The target is ATP synthase subunit delta.

Target sequence: MKHSRAALRYAKAVLSLSLDLNTADKVNEDMKSISTTIAGSKELEIMLSSPVIKTKVKKSALLAVFKNLNNTTIGLIDQLIENKRLPLLANIAKQYGIIYNYHIGTQVAKVTTAIPLTEALEKKVLAKVKEMIGKTVDLEKIVDPSIIGGFILRVGDKQFDASISGKIKNLRREFEANHYVKKI

Starting binder sequence: SSEAERELAEKLDFILAMVLPEYSEEQKDRIIEATLKNEDYEDQLEDIEEEQKEDLEAVGGDEKKMLEVSEEKFRKLGEVFKEILRENQ

Predicted starting complex, target first:
């Protein structure tokens, strides 16, 4: 309880970093494993809290128990060791899972169209969102008559733009360049 | 490249869902395939987008009139896509 604010601050920092690195899903898997394993092992909890066990030994033990951790998760462990905050690890892992699930559950897909979204297009947009982020979220529908061509779909930092003319021109240039190069 | 062709095909699929929502997936697939193989069709589609750009500039920012321009452009896209299907059945 007393460490909940500090653990939440670390969890928020790790989530923010892992989102920037596109590792948030892998880090969530690590955090689930860490949280569950420490909760089920009094020996591990005692070891992490011990003032007499050297930090090199604590890290070696953690890496022996938790295989294939993402580099972001290892970086968290290293930072906790440096700051003498390693006993927070289990609570940080628990808090990360909570805020990660909240983040995923509150994502909204923004779809901007030149004309109102039809039911048929809405179904395709939802399927595209599931392809992009692995789940279905609510749509924020925006009509912007000034966009040229199809529509723009944005989810987090990902975008899909269905304008006709820009892609057709790029395809022509790319094909001509590749065809010429391949003939050499 | 095949990557660029797949990206364009996906864009056309979404555009067709907007423009011809009542058409079957088989009909839309035929339109996409024909469009990717024929530069004249691609040019017609690009011409419609250029017309939209010019018409939007002429309207001067009136949102109701801009919506009318975009709706007319989508009607024109529908006529081109219907012709492509007729010519490639």
């Amino acid at each position: 309880m007393k460490h909940s604010r500090a653990a939440l601050r670390y969890a928020k920092a790790v989530l923010s970093l892992s989102l920037d690195l596109n590792t948030a899903d892998k880090v969530n898997e690590d955090m689930k494993s860490i949280s569950t394993t420490i909760a089920g092992s009094k020996e591990l909890e005692i070891m992490l809290s011990s003032p007499v066990i050297k930090t090199k030994v604590k890290k070696s033990a953690l890496l022996a128990v938790f295989k294939n951790l993402n580099n972001t998760t290892i970086g968290l462990i290293d930072q906790l060791i440096e700051n003498k905050r390693l006993p927070l690890l289990a609570n940080i892992a628990k808090q990360y899972g909570i805020i990660y699930n909240y983040h995923i559950g509150t994502q909204v897909a923004k779809v901007t169209t030149a004309i109102p979204l039809t039911e048929a297009l809405e179904k395709k947009v939802l399927a595209k969102v599931k392809e992009m982020i692995g789940k279905t979220v609510d749509l924020e529908k925006i009509v912007d008559p000034s966009i040229i061509g199809g529509f723009i779909l944005r989810v987090g930092d990902k975008q899909f733009d269905a304008s006709i003319s820009g892609k057709i021109k790029n395809l022509r240039r790319e094909f001509e360049a590749n065809h010429y190069v391949k003939k050499i | 490249s095949s990557e660029a062709e797949r990206e364009l095909a996906e864009k056309l699929d979404f555009i067709l869902a907007m423009v011809l929502p009542e058409y079957s997936e088989e009909q839309k697939d035929r339109i996409i395939e024909a469009t990717l193989k024929n530069e004249d069709y691609e040019d017609q589609l690009e011409d419609i987008e250029e017309e939209q750009k010019e018409d939007l500039e002429a309207v001067g920012g009136d949102e109701k009139k801009m919506l009318e321009v975009s709706e007319e452009k989508f009607r024109k896209l529908g006529e081109v896509f219907k012709e492509i299907l007729r010519e490639n059945q």

All structures and outcomes here come from computational prediction, and none is measured in an experiment.

## Variant 1

What does replacing E with D at binder position 42, in helix 3, do to the starting baseline?

Result: It is predicted to leave binding about the same. The shorter acid still touches target I168 and pairs with target R172. The baseline keeps E42.

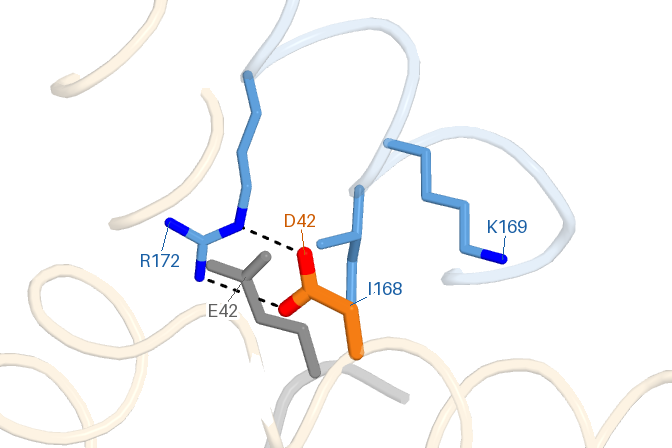
E to D at position 42, with the old side chain gray, the new one orange, and target I168, K169 and R172 blue. The close-ups each come from a single predicted structure, whose polar contacts are dashed; the text goes by what most predictions agree on, which may be fewer bonds.

## Variant 2

How does E to S at position 39, also in helix 3, fare?

Result: The replacement is predicted to be harmless. Serine makes no lasting target contact, and the salt bridges from binder positions 39 and 42 to target R172 both disappear, suggesting that they contribute little. The baseline stands.

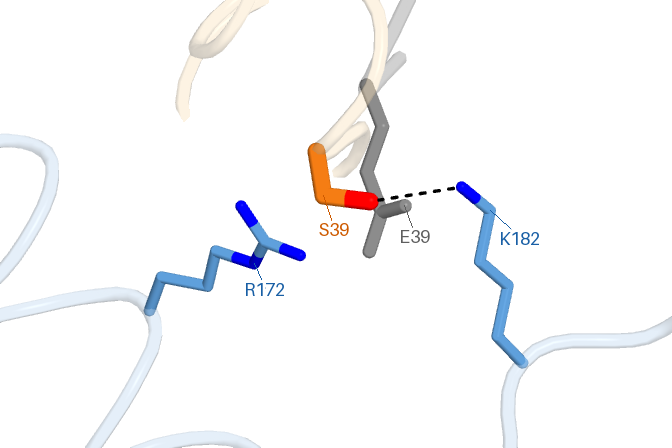
E to S at position 39, with target R172 and K182.

## Variant 3

What follows from A to L at position 4 (helix 1) together with Q to H at position 52 (helix 3)?

Result: Expected affinity hardly moves. Leucine rests against target R172 and F175, whereas alanine meets target L171. Histidine loses glutamine's hydrogen bond to the target G149 backbone and only grazes that loop. Neither replacement is kept.

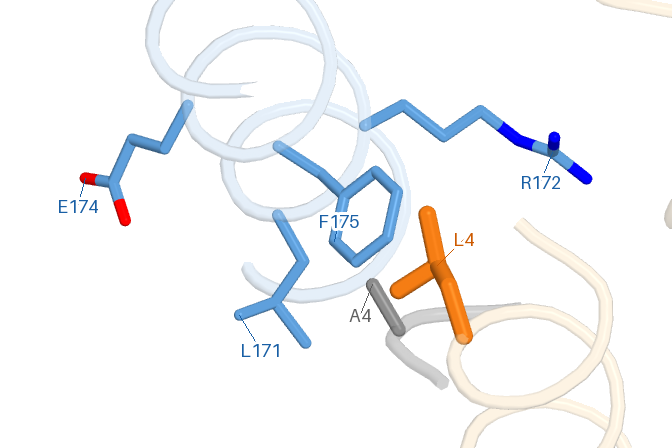
A to L at position 4, with target L171, R172, E174 and F175.

## Variant 4

Does D to N at position 13, in helix 1, matter?

Result: It is predicted to be harmless. The neutral amide gives up a salt bridge to target K124, perhaps tolerably because binder E25 also pairs with that lysine. The baseline retains D13.

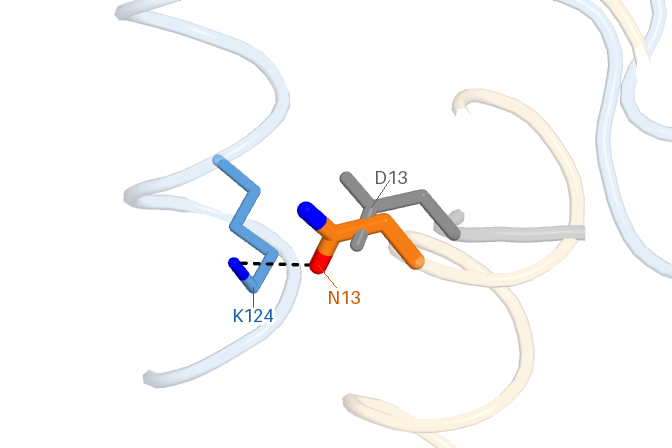
D to N at position 13, with target K124.

## Variant 5

What about Q to V at position 52 with K to Y at position 73, in helix 4?

Result: The pair is predicted to diminish binding. In the baseline, Q52 hydrogen-bonds to the target G149 backbone, while binder K73 skims target G149 and G150. Valine's side chain cannot make that bond, but the variant cannot be placed reliably on the target, so the cause is uncertain. Both replacements are dropped.

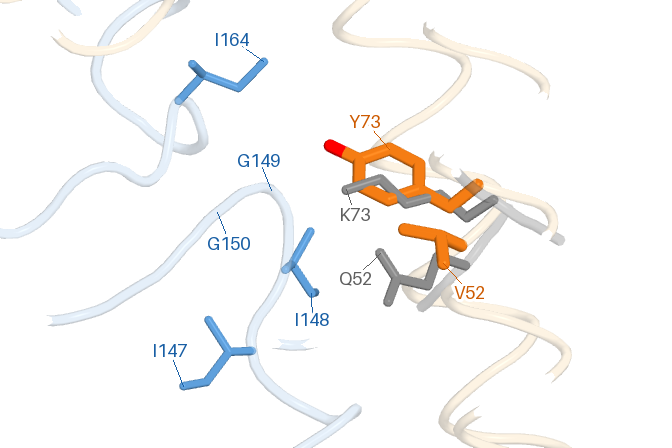
Q to V at position 52 and K to Y at position 73, with target I147, I148, G149, G150 and I164.

## Variant 6

How do E to Y at position 71 and L to E at position 77, both in helix 4, compare with the baseline?

Result: Together they are expected to reduce affinity sharply. The original E71 lies against target I115, and L77 against target I164. Putting a charge beside that hydrophobic I164 may be costly, but the variant's binding geometry is uncertain and neither replacement is tested alone. The baseline stays.

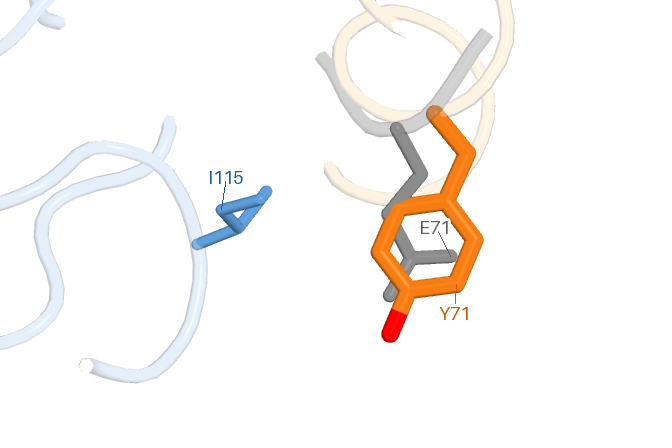
E to Y at position 71, with the variant laid onto the earlier design's pose beside target I115.

## Variant 7

What happens with E to L at position 42?

Result: This replacement is predicted to boost binding. Leucine gives up the salt bridge to target R172 but stays against target I168. Since the two acids perform alike here, a nonpolar side chain plausibly suits that isoleucine better than either. Elsewhere, binder K11 gains a salt bridge to target D161. L42 enters the baseline.

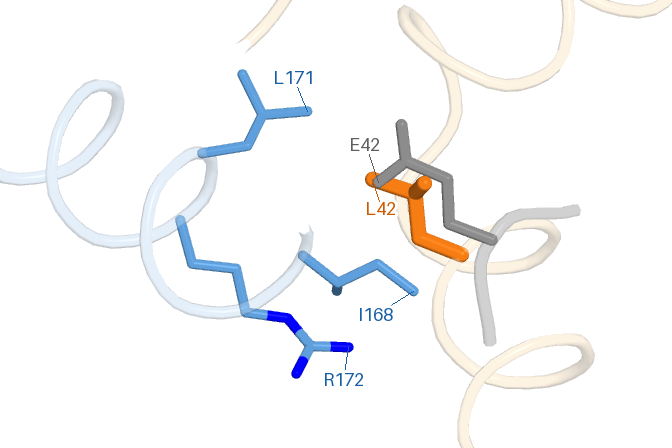
E to L at position 42, with target I168, L171 and R172.

## Variant 8

What is the effect of F to M at position 14, in helix 1?

Result: It is predicted to be harmful. Methionine keeps the ring's contacts with target L121, K124, V125, F151 and F160 but misses target K128. The slimmer, flexible chain may fill this largely hydrophobic site less well in this baseline, which keeps F14.

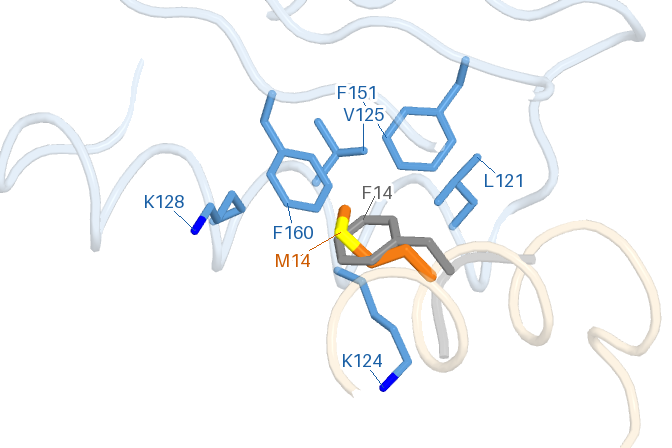
F to M at position 14, with target L121, K124, V125, K128, F151 and F160.

## Variant 9

Does E to D at position 7, in helix 1, shift the prediction?

Result: Expected affinity is essentially unchanged. Although shorter, aspartate still reaches target K167 and forms the salt bridge. E7 remains.

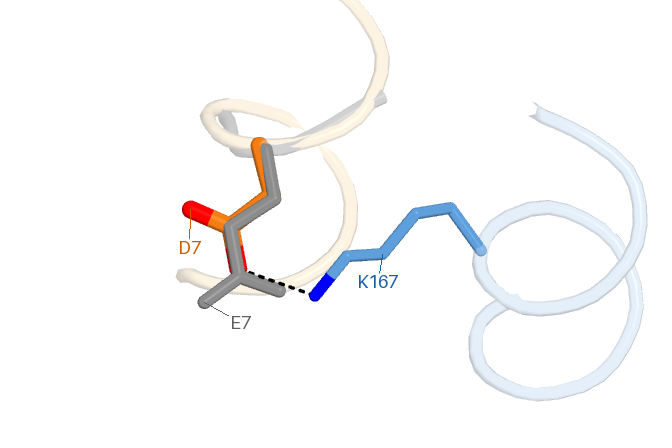
E to D at position 7, with target K167.

## Variant 10

And E to K at position 7?

Result: This is expected to reduce affinity. Lysine still touches target K167, but the salt bridge is gone, as is the one between binder E39 and target R172. With aspartate tolerated, negative charge seems to matter more here than length. The baseline is unchanged.

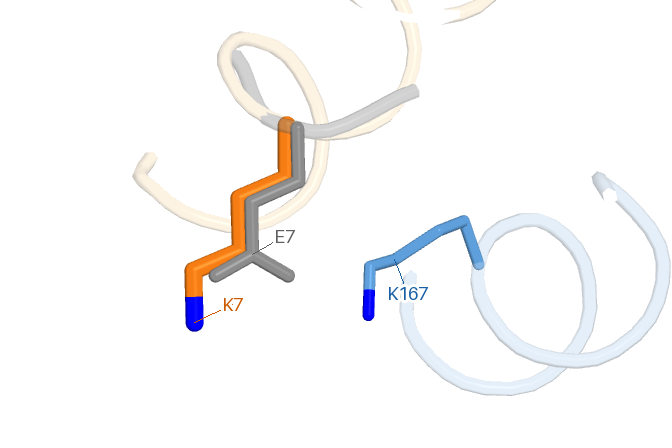
E to K at position 7, with target K167.

## Variant 11

What does E to D at position 3, early in helix 1, do?

Result: The replacement is predicted to be harmless. Neither acid has a stable contact with the target, which fits the lack of effect. E3 stays.

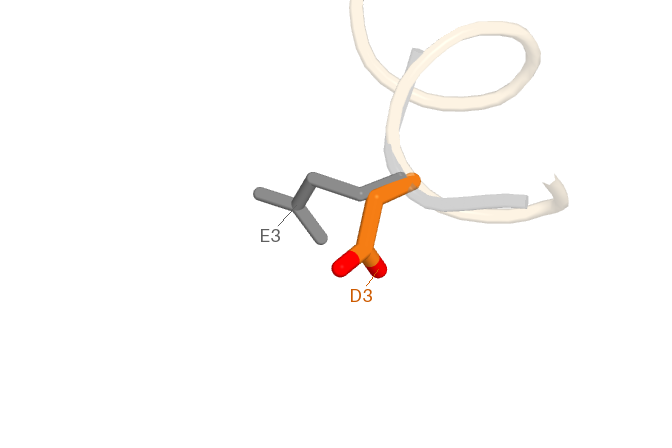
E to D at position 3, with no target residue near enough to draw.

## Variant 12

How does K to V at position 11 (helix 1) fare alongside E to R at position 63 (helix 4)?

Result: The combination is expected to enhance affinity. Valine keeps contact with target A162, I164 and K167, while shedding lysine's salt bridge to target D161 and its hydrogen bonds to the target backbone. Where glutamate only brushes target P145, arginine lies against it and hydrogen-bonds to the target V143 backbone. A compact nonpolar fit, arginine's longer reach, or both could explain the gain. Both join the baseline.

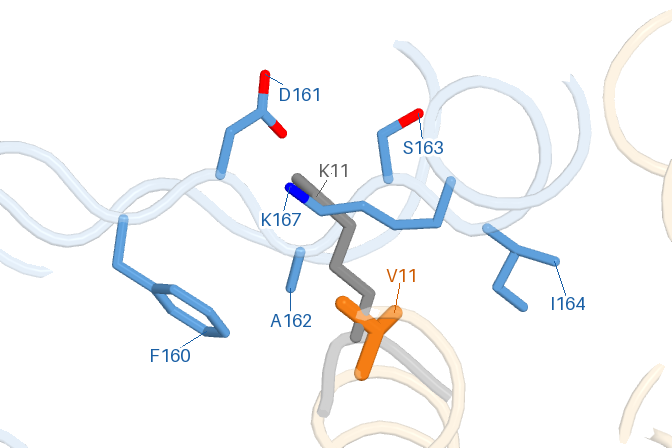
K to V at position 11, with target F160, D161, A162, S163, I164 and K167.

## Variant 13

What comes of M to Q at position 18, in helix 1?

Result: It is predicted to be helpful. Glutamine preserves methionine's contacts with target I115 and L121, adds target L117 and T118, and hydrogen-bonds to the backbone of target P116 and T118. Its amide can both donate and accept hydrogen bonds, which probably suits this loop. Q18 is carried forward.

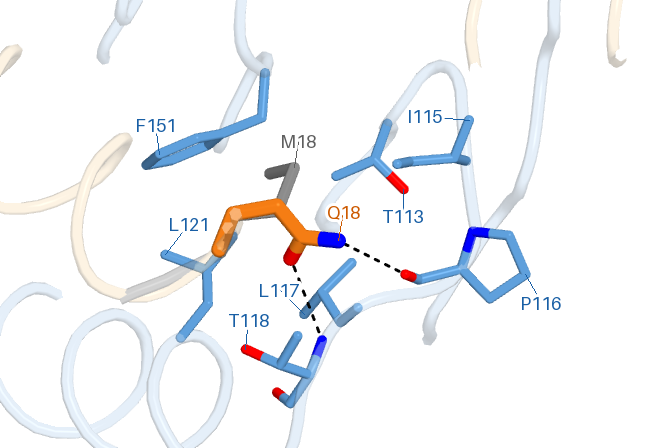
M to Q at position 18, with target I115, P116, L117, T118 and L121.

## Variant 14

Does A to H at position 4 make a difference?

Result: Predicted binding stays about level. Histidine keeps alanine's contacts with target N170 and L171 and forms a hydrogen bond to target E174, with no evident net benefit. The baseline keeps A4.

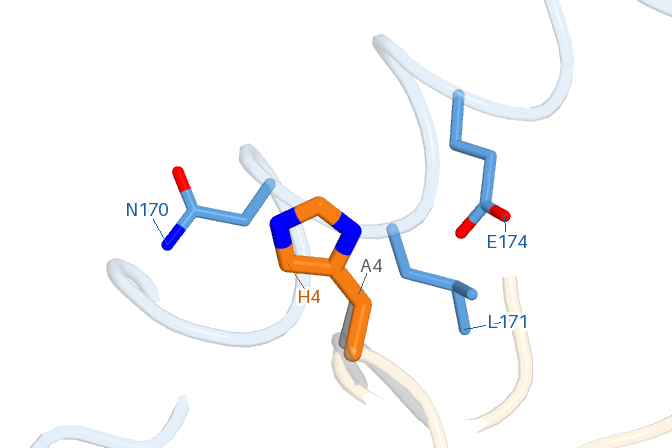
A to H at position 4, with target N170, L171 and E174.

## Variant 15

How about Q to R at position 18?

Result: Arginine is predicted to diminish binding. It retains the hydrogen bond to the target P116 backbone but loses the one to target T118, possibly because its side chain cannot act as an acceptor. Neighbouring binder A17 also loses its backbone bond to target T118. Q18 stays.

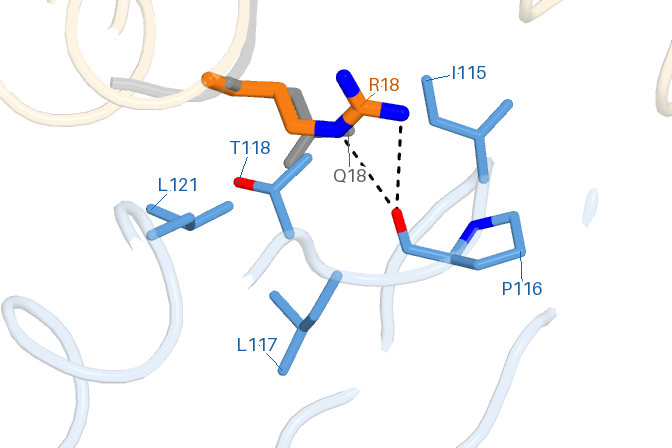
Q to R at position 18, with target I115, P116, L117, T118 and L121.

## Variant 16

What happens when F to M at position 14 accompanies L to I at position 45, in helix 3?

Result: The pair is predicted to boost binding. Methionine trades contact with target K128 for target V125, while isoleucine touches target I164 as leucine does. Methionine alone is predicted to be harmful on an earlier baseline, so I45 or the intervening replacements may alter its fit, but the contacts do not settle this. Both replacements are kept.

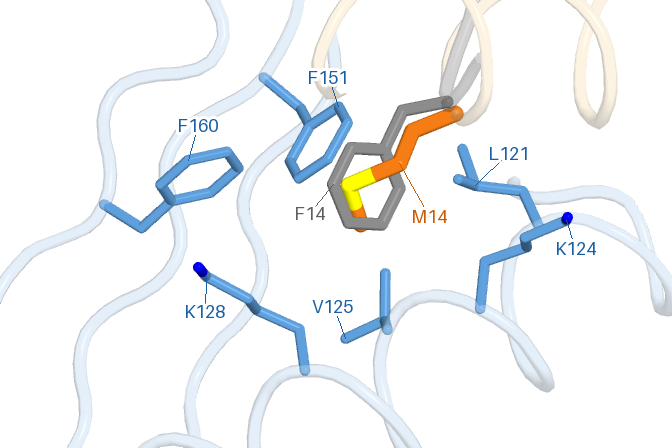
F to M at position 14, with target L121, K124, V125, K128, F151 and F160.

## What the predictions favor

The best design overall is variant 16, which carries V11, M14, Q18, L42, I45 and R63 and is predicted to bind far better than the start.

Final binder sequence: SSEAERELAEVLDMILAQVLPEYSEEQKDRIIEATLKNEDYLDQIEDIEEEQKEDLEAVGGDRKKMLEVSEEKFRKLGEVFKEILRENQ

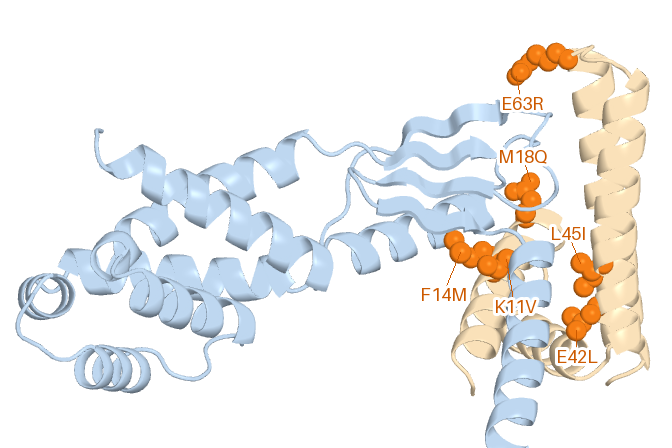
The whole final complex, with the target pale blue, the binder pale orange, and side chains that differ from the start as orange spheres.

The predictions favor a nonpolar core, with binder V11, I15 and I45 around target I164, and binder L8 and L42 against target I168. Binder position 14 supplies a large hydrophobic side chain to target L121, F151 and F160, although the choice between F and M appears to depend on the surrounding sequence.

Along the target's loops, they favor side chains that hydrogen-bond to backbone. Binder Q18 is the clearest case, while the evidence for Q52 and R63 comes only from paired replacements, one of which tolerates H52. Position 7 does best with an acid of either length facing target K167. The replacements tried at binder positions 3, 4, 13 and 39 make little difference.

The predictions argue against lysine at position 7, arginine at position 18, V52 combined with Y73, and above all Y71 combined with E77.